# Fitting a nanobody to a YdhG-like domain

The target is a YdhG-like domain-containing protein from Pseudooceanicola: MRSEATHIDDYLAELSAEQRDIVASLRHLVHAHLPQGWDETMNWGMISYDIPLEKSGKTYNGKPLMFAAIGAQKHHVGLYLCGLYCKADRKAAFEAAYTASGRKLDMGKSCLRIRHKDQIDPDSIAQALSAVTVEEFIEASRR

The starting nanobody, numbered sequentially along its chain: EVQLVESGGGLVQAGGSLRLSCVASGITGEMLFNAWYRQPPGNERDWVATIFDGFTQYADSVKGRFTVSRDNAKNTLYLQMNSLEPEDTATYYCWDNDDEIWGQGTLVTVSS

Co-folded model of the target and the binder:
Amino acid sequence: MRSEATHIDDYLAELSAEQRDIVASLRHLVHAHLPQGWDETMNWGMISYDIPLEKSGKTYNGKPLMFAAIGAQKHHVGLYLCGLYCKADRKAAFEAAYTASGRKLDMGKSCLRIRHKDQIDPDSIAQALSAVTVEEFIEASRR
Amino acid sequence: EVQLVESGGGLVQAGGSLRLSCVASGITGEMLFNAWYRQPPGNERDWVATIFDGFTQYADSVKGRFTVSRDNAKNTLYLQMNSLEPEDTATYYCWDNDDEIWGQGTLVTVSS
Repeated sequence: MRSEATHIDDYLAELSAEQRDIVASLRHLVHAHLPQGWDETMNWGMISYDIPLEKSGKTYNGKPLMFAAIGAQKHHVGLYLCGLYCKADRKAAFEAAYTASGRKLDMGKSCLRIRHKDQIDPDSIAQALSAVTVEEFIEASRR
Repeated sequence: EVQLVESGGGLVQAGGSLRLSCVASGITGEMLFNAWYRQPPGNERDWVATIFDGFTQYADSVKGRFTVSRDNAKNTLYLQMNSLEPEDTATYYCWDNDDEIWGQGTLVTVSS
């Protein structure tokens, strides 16, 4: 289900109180730990952390690359940790660290799924968010 | 409203190739996160491949033989399957993460 919101405040107004609280927590982590070089905007029906075209150059679809995203779904909030998809060892390390934290890991092929706020492991997410720089991510996208 | 329709399945000899298609209708904008899964007879649905933003990932069992791609102008997801083995026999499903929907499936049978 894709939101048509073009402003983040409108998107947040669509969410339940529980979803909004999870989204706020994840936004805080992204702002604190995702390496600089992105703009926070609405894209793909989600809060998207996009690398401007002036920094990346041309992309596969002519639009800014998504470096991370937060999207509320029917049964969970998804955190898209796009840097992990560039480096398989980083994704495995993230999954191991999350499991070691004692919190439930619900990692799909596309995103980390958060159903309740107590499932958030801030330390593992912080490490995943900082796993690659914007420059490393851009280079990986040029394959 | 959003619908996914797979096609291209059939009977093929081991070592052969097939190209599966998944056409999406009723979506707004472009597809971003899509995947192929397969369900062998009597088994659970297994992940095969993902295409996300421009990156692809594959299950170890199909890496090097299968290629996922997407034509955003046609809202169509593809799975090119080469060097098919009898173990690839399954019903193949496409998945759209944005709308959390499955297609109806297309059967692939690989004979020895």

Every structure and outcome here is computed, and none comes from a binding experiment.

## The aromatic residues of CDR2 and the neighboring loops

Round 1 changes the nanobody's Phe55 to Tyr in CDR2 and Asn97 to Glu in CDR3, and the pair is predicted to be tolerated, with no clear gain. Tyr55 keeps most of the old ring's packing, against target Cys86, Phe137 and Ser141. Position 97 trades hydrogen bonds to target Tyr80 and Ser110 for a salt bridge with Arg113, perhaps an even exchange. The starting design remains the baseline, the best so far and the one each round builds on.

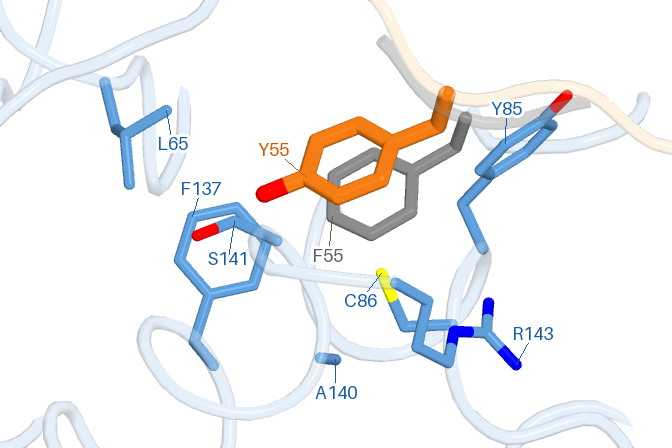
Phe55 to Tyr, with the old side chain gray, the new one orange, and target residues including Cys86, Phe137 and Ser141 blue. Only one of the repeated predictions is pictured each time, with dashes for its possible hydrogen bonds; the text counts only contacts that most of the models share.

Round 2 swaps Gly29 to Val in CDR1 and Phe52 to Ala in CDR2, and the calculation is indifferent. In the baseline, Gly29 only grazes target Arg2, while Phe52 rests on Met66, Cys82 and Tyr85. The variant cannot be placed reliably on the target, so the apparent lack of a penalty for losing the ring goes unexplained. Neither swap is kept.

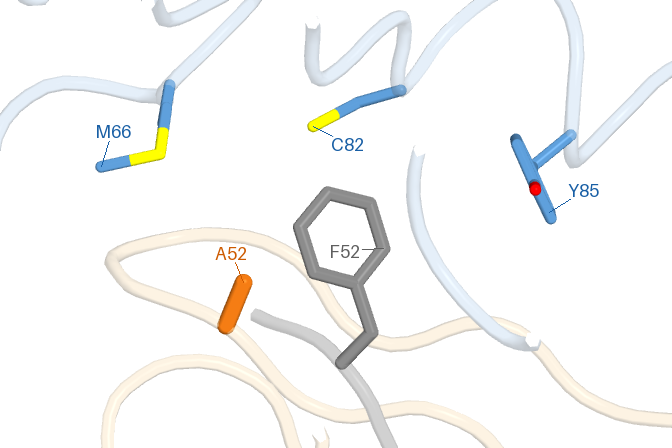
Phe52 to Ala beside target Met66, Cys82 and Tyr85.

Glu30 to Lys in CDR1 and Phe55 to Met make up round 3, which is predicted to be damaging. Glu30 lies against target Trp44 and hydrogen-bonds to Arg2 through its backbone. A positive charge near that arginine could be unwelcome, as could a flexible chain replacing the ring at 55, but there is no dependable model to tell them apart.

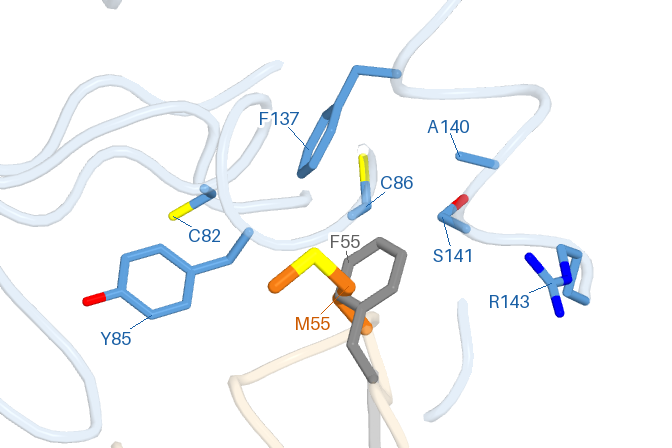
Phe55 to Met near target Cys86, Phe137, Ala140 and Ser141.

In round 4, Leu32 to Phe in CDR1 together with Phe52 to Ile is disfavored by the calculation. Both original residues touch target Met66, with Leu32 also reaching Trp44. The replacements stay hydrophobic, which suggests a problem of shape, though the variant's placement is uncertain and neither swap can be singled out.

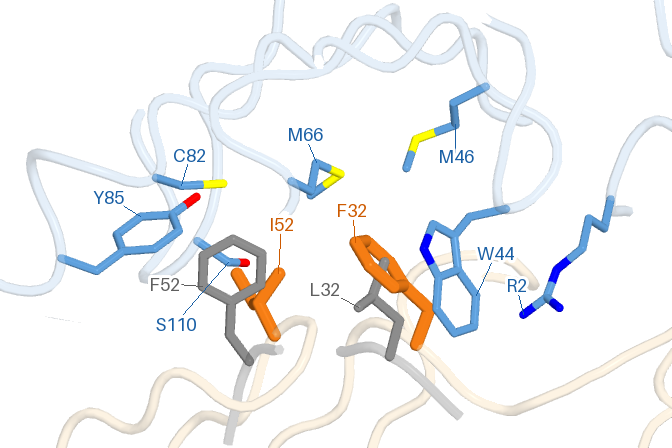
Leu32 to Phe and Phe52 to Ile around target Trp44, Met66, Cys82 and Tyr85.

## The target loop around Ser110

Round 5 combines Phe33 to Ser in CDR1 with Asn97 to Glu and is predicted to be advantageous. Phe33 packed against target Tyr80 and Ser110, whereas the small serine hydrogen-bonds to Ser110. Glu97 settles along target Gly108 to Ser110, hydrogen-bonding to the backbone of Lys109 and Ser110 and to the Ser110 side chain, and pairing with Arg113.

The same glutamate brought no net gain alongside Tyr55 in round 1, so removing the bulky ring at 33 may let it fit this loop more closely. Both swaps enter the baseline.

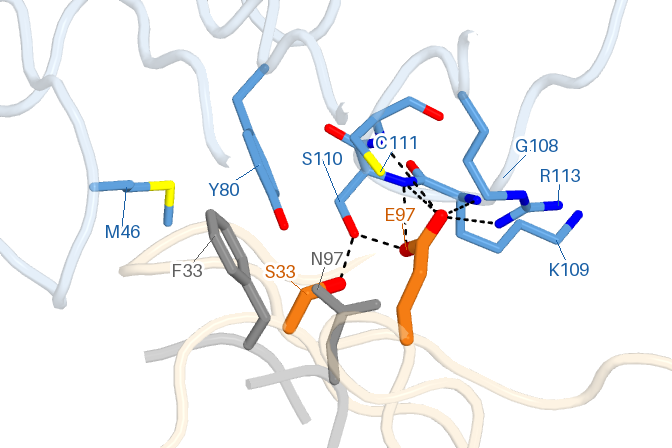
Asn97 to Glu and Phe33 to Ser beside target Tyr80, Lys109, Ser110 and Arg113.

## Hydrophobic surfaces at target Phe137 and Trp44

Round 6 tries Phe55 to Val, which is predicted to be tolerated. The baseline ring touches target Tyr85, Phe137 and Ser141, while the shorter valine makes no lasting contact. That packing therefore seems to contribute little. With nothing gained, Phe55 stays.

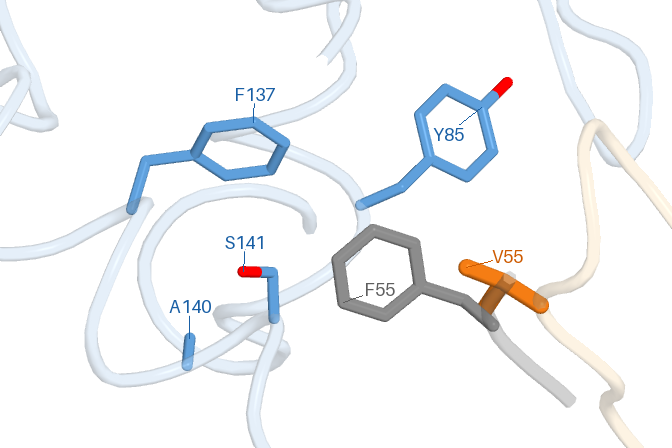
Phe55 to Val near target Tyr85, Phe137 and Ser141.

Leu32 to Asp, in round 7, is strongly disfavored by the calculation. Leucine sits among target Trp44, Met66 and Tyr80, and the variant has no well-defined binding position. Burying a carboxylate there would probably cost it its surrounding water without enough compensation.

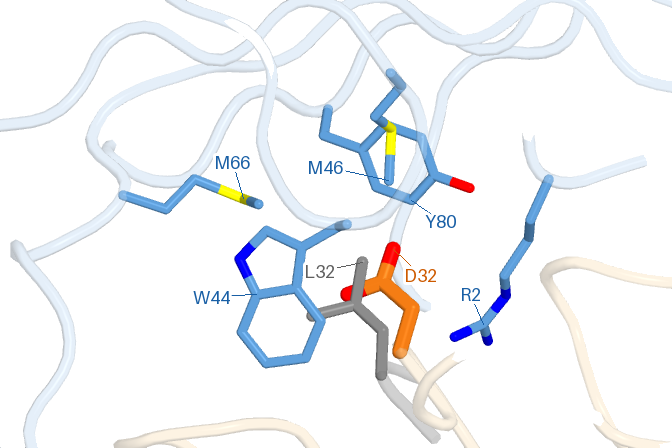
Leu32 to Asp, overlaid on the earlier design's pose, with target Trp44, Met66 and Tyr80.

Round 8 pairs Leu32 to Gly with Glu97 to Gln, and the predicted damage is severe. Glycine has no side chain to offer the target's Trp44 patch, and neutral glutamine cannot form the salt bridge with target Arg113. Either loss could matter, and the modelled complex is too uncertain to say more.

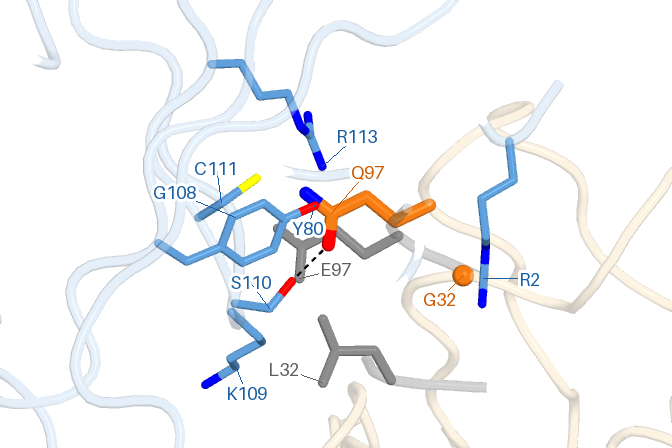
Glu97 to Gln and Leu32 to Gly with target Tyr80, Ser110 and Arg113.

## CDR2 between target Tyr60 and Tyr85

Round 9 changes Gly54 to Gln, and the calculation favors it. Glycine hardly reaches target Tyr60, but glutamine lies against both Tyr60 and Ser141. The nanobody's Asp53 loses its backbone hydrogen bond to target Tyr60 and gains contact with Met66, while Phe55 lets go of target Ser141. Filling unused space plausibly outweighs the losses, and Gln54 joins the baseline.

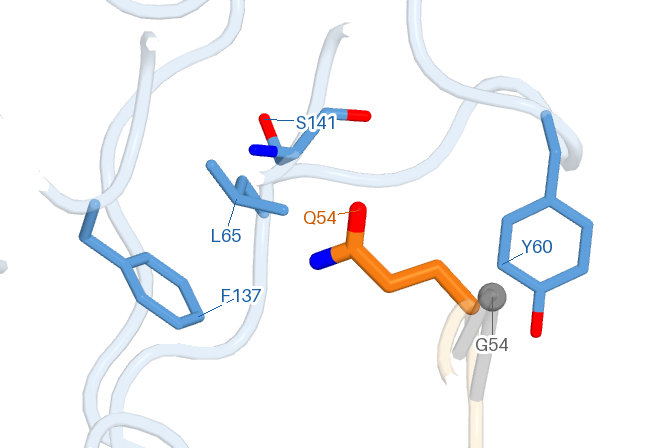
Gln54 replacing glycine near target Tyr60, Leu65, Phe137 and Ser141.

For round 10, Gly29 to Phe and Phe55 to Tyr are together predicted to be damaging. Phe29 leans on target Arg2, and Tyr55 touches Cys82 in place of Tyr85 while keeping Phe137. Elsewhere, Leu32 leaves target Met66, Phe52 leaves Tyr85, and Asp53 loses its hydrogen bond to Tyr60. The added bulk may unsettle more useful contacts than it creates.

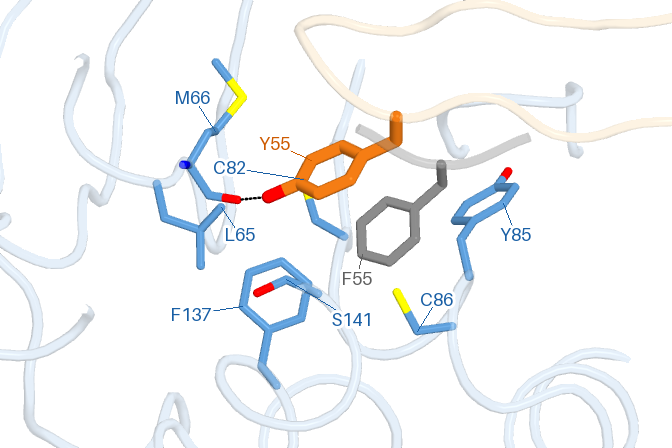
Phe55 to Tyr among target Cys82, Tyr85 and Phe137.

Round 11 makes one swap, Phe52 to Tyr, which the calculation disfavors. Either ring touches target Met66, Tyr80, Cys82, Tyr85 and Ser110, so those contacts do not explain the drop. One possibility is that the added hydroxyl is partly buried without a hydrogen-bond partner.

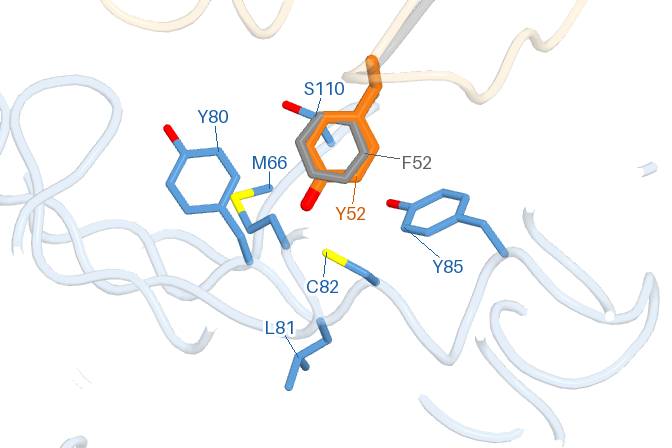
Phe52 to Tyr with target Met66, Tyr80, Cys82, Tyr85 and Ser110.

## Around target Tyr80 and Arg113

Ser33 to Lys, in round 12, is predicted to be highly damaging. Serine's hydrogen bond to target Ser110 gives way to lysine packing and hydrogen-bonding with Tyr80. Meanwhile, the nanobody's Glu97 loses both its salt bridge with target Arg113 and its bond to the Ser110 backbone. A long, positive side chain here appears to disrupt the glutamate's network.

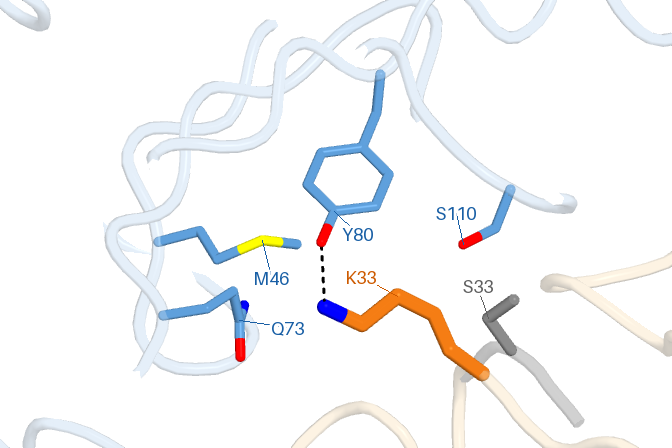
Ser33 to Lys beside target Met46, Gln73, Tyr80 and Ser110.

Round 13 swaps Leu32 to Gly and, in CDR3, Glu100 to Phe, a combination heavily disfavored by the calculation. Leu32 rests on target Trp44 and Met66, while Glu100 only brushes Lys74, His75 and His76. No trustworthy arrangement emerges for the variant. Rounds 7 and 8 point to the missing leucine, although Phe100 may share the blame.

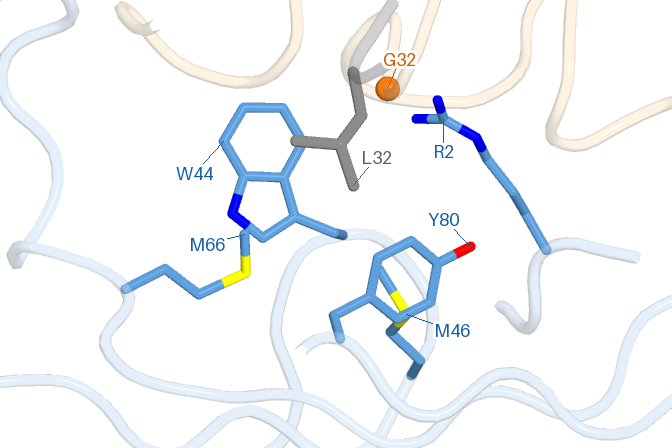
Leu32 to Gly, overlaid on the earlier design's pose, with target Trp44, Met46 and Met66.

Round 14 reverses a charge with Glu97 to Arg, and the predicted effect is damaging. The hydrogen bonds to target Ser110 and the salt bridge with Arg113 disappear, and the arginine instead packs and hydrogen-bonds with target Gln73 and Tyr80. These contacts apparently cannot replace a complementary charge pair.

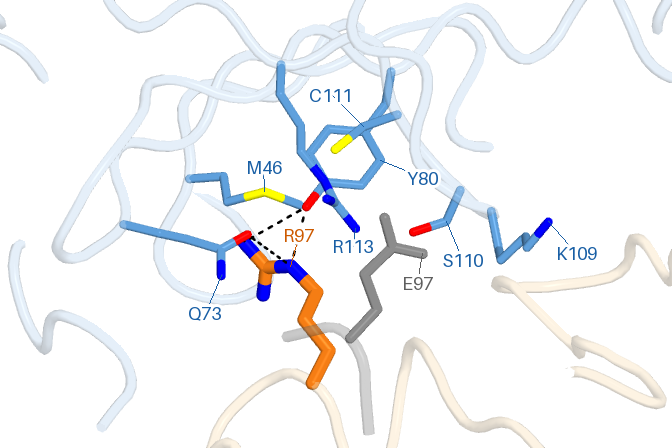
Glu97 to Arg near target Gln73, Tyr80, Ser110 and Arg113.

Round 15 brings Leu32 to Phe together with Gln57 to Met in CDR2, and the calculation strongly favors the result. Phe32 keeps leucine's contacts with target Trp44 and Met66 and adds Met46 and Tyr80. Met57 stays on target Tyr85 and packs against Lys109, where glutamine had bonded to the backbone. The nanobody's Gln54 also gains a hydrogen bond to target Ser141, while Phe52 withdraws from Met66 and Cys82.

An aromatic ring suits a patch of methionines and aromatics, so the setback in round 4 may reflect Ile52 or the earlier background. Neither swap is tested alone, however, and the credit belongs to the pair. Both are kept.

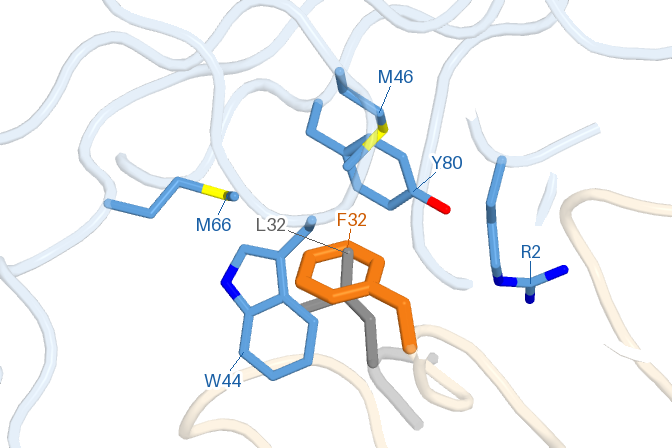
Leu32 to Phe among target Trp44, Met46, Met66 and Tyr80.

## The interface as a whole

The best design carries Phe32, Ser33, Gln54, Met57 and Glu97, is strongly favored over the start, and has a confidently predicted interface: EVQLVESGGGLVQAGGSLRLSCVASGITGEMFSNAWYRQPPGNERDWVATIFDQFTMYADSVKGRFTVSRDNAKNTLYLQMNSLEPEDTATYYCWDEDDEIWGQGTLVTVSS

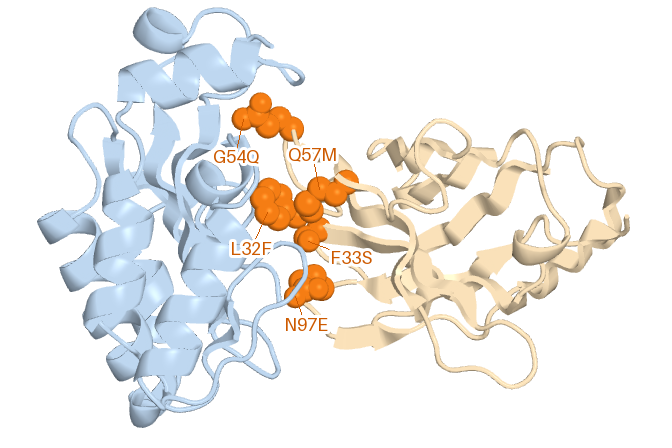
The final complex, with the target pale blue, the nanobody pale orange and the changed side chains as orange spheres.

The predictions favor a substantial hydrophobic side chain at binder position 32, covering target Trp44, Met46, Met66 and Tyr80. They also favor a small polar residue at 33, bonding to target Ser110, together with glutamate at 97 facing Arg113. In CDR2, the preferred combination has glutamine at 54 spanning target Tyr60 and Ser141 and, alongside Phe32, methionine at 57 against target Tyr85 and Lys109.

Phenylalanine is preferred to tyrosine at binder position 52, although an early alanine variant is tolerated, and position 55 appears able to do without its ring. In the final model, the binder's Asp96, Asp98 and Asp99 pair with target Arg2, and Glu100 with Arg115, but no round isolates their value.

The calculations advise against aspartate or glycine at 32, lysine at 33 and arginine at 97. They favor a binder that covers the target's hydrophobic patch and leaves an acidic side chain free to reach Arg113.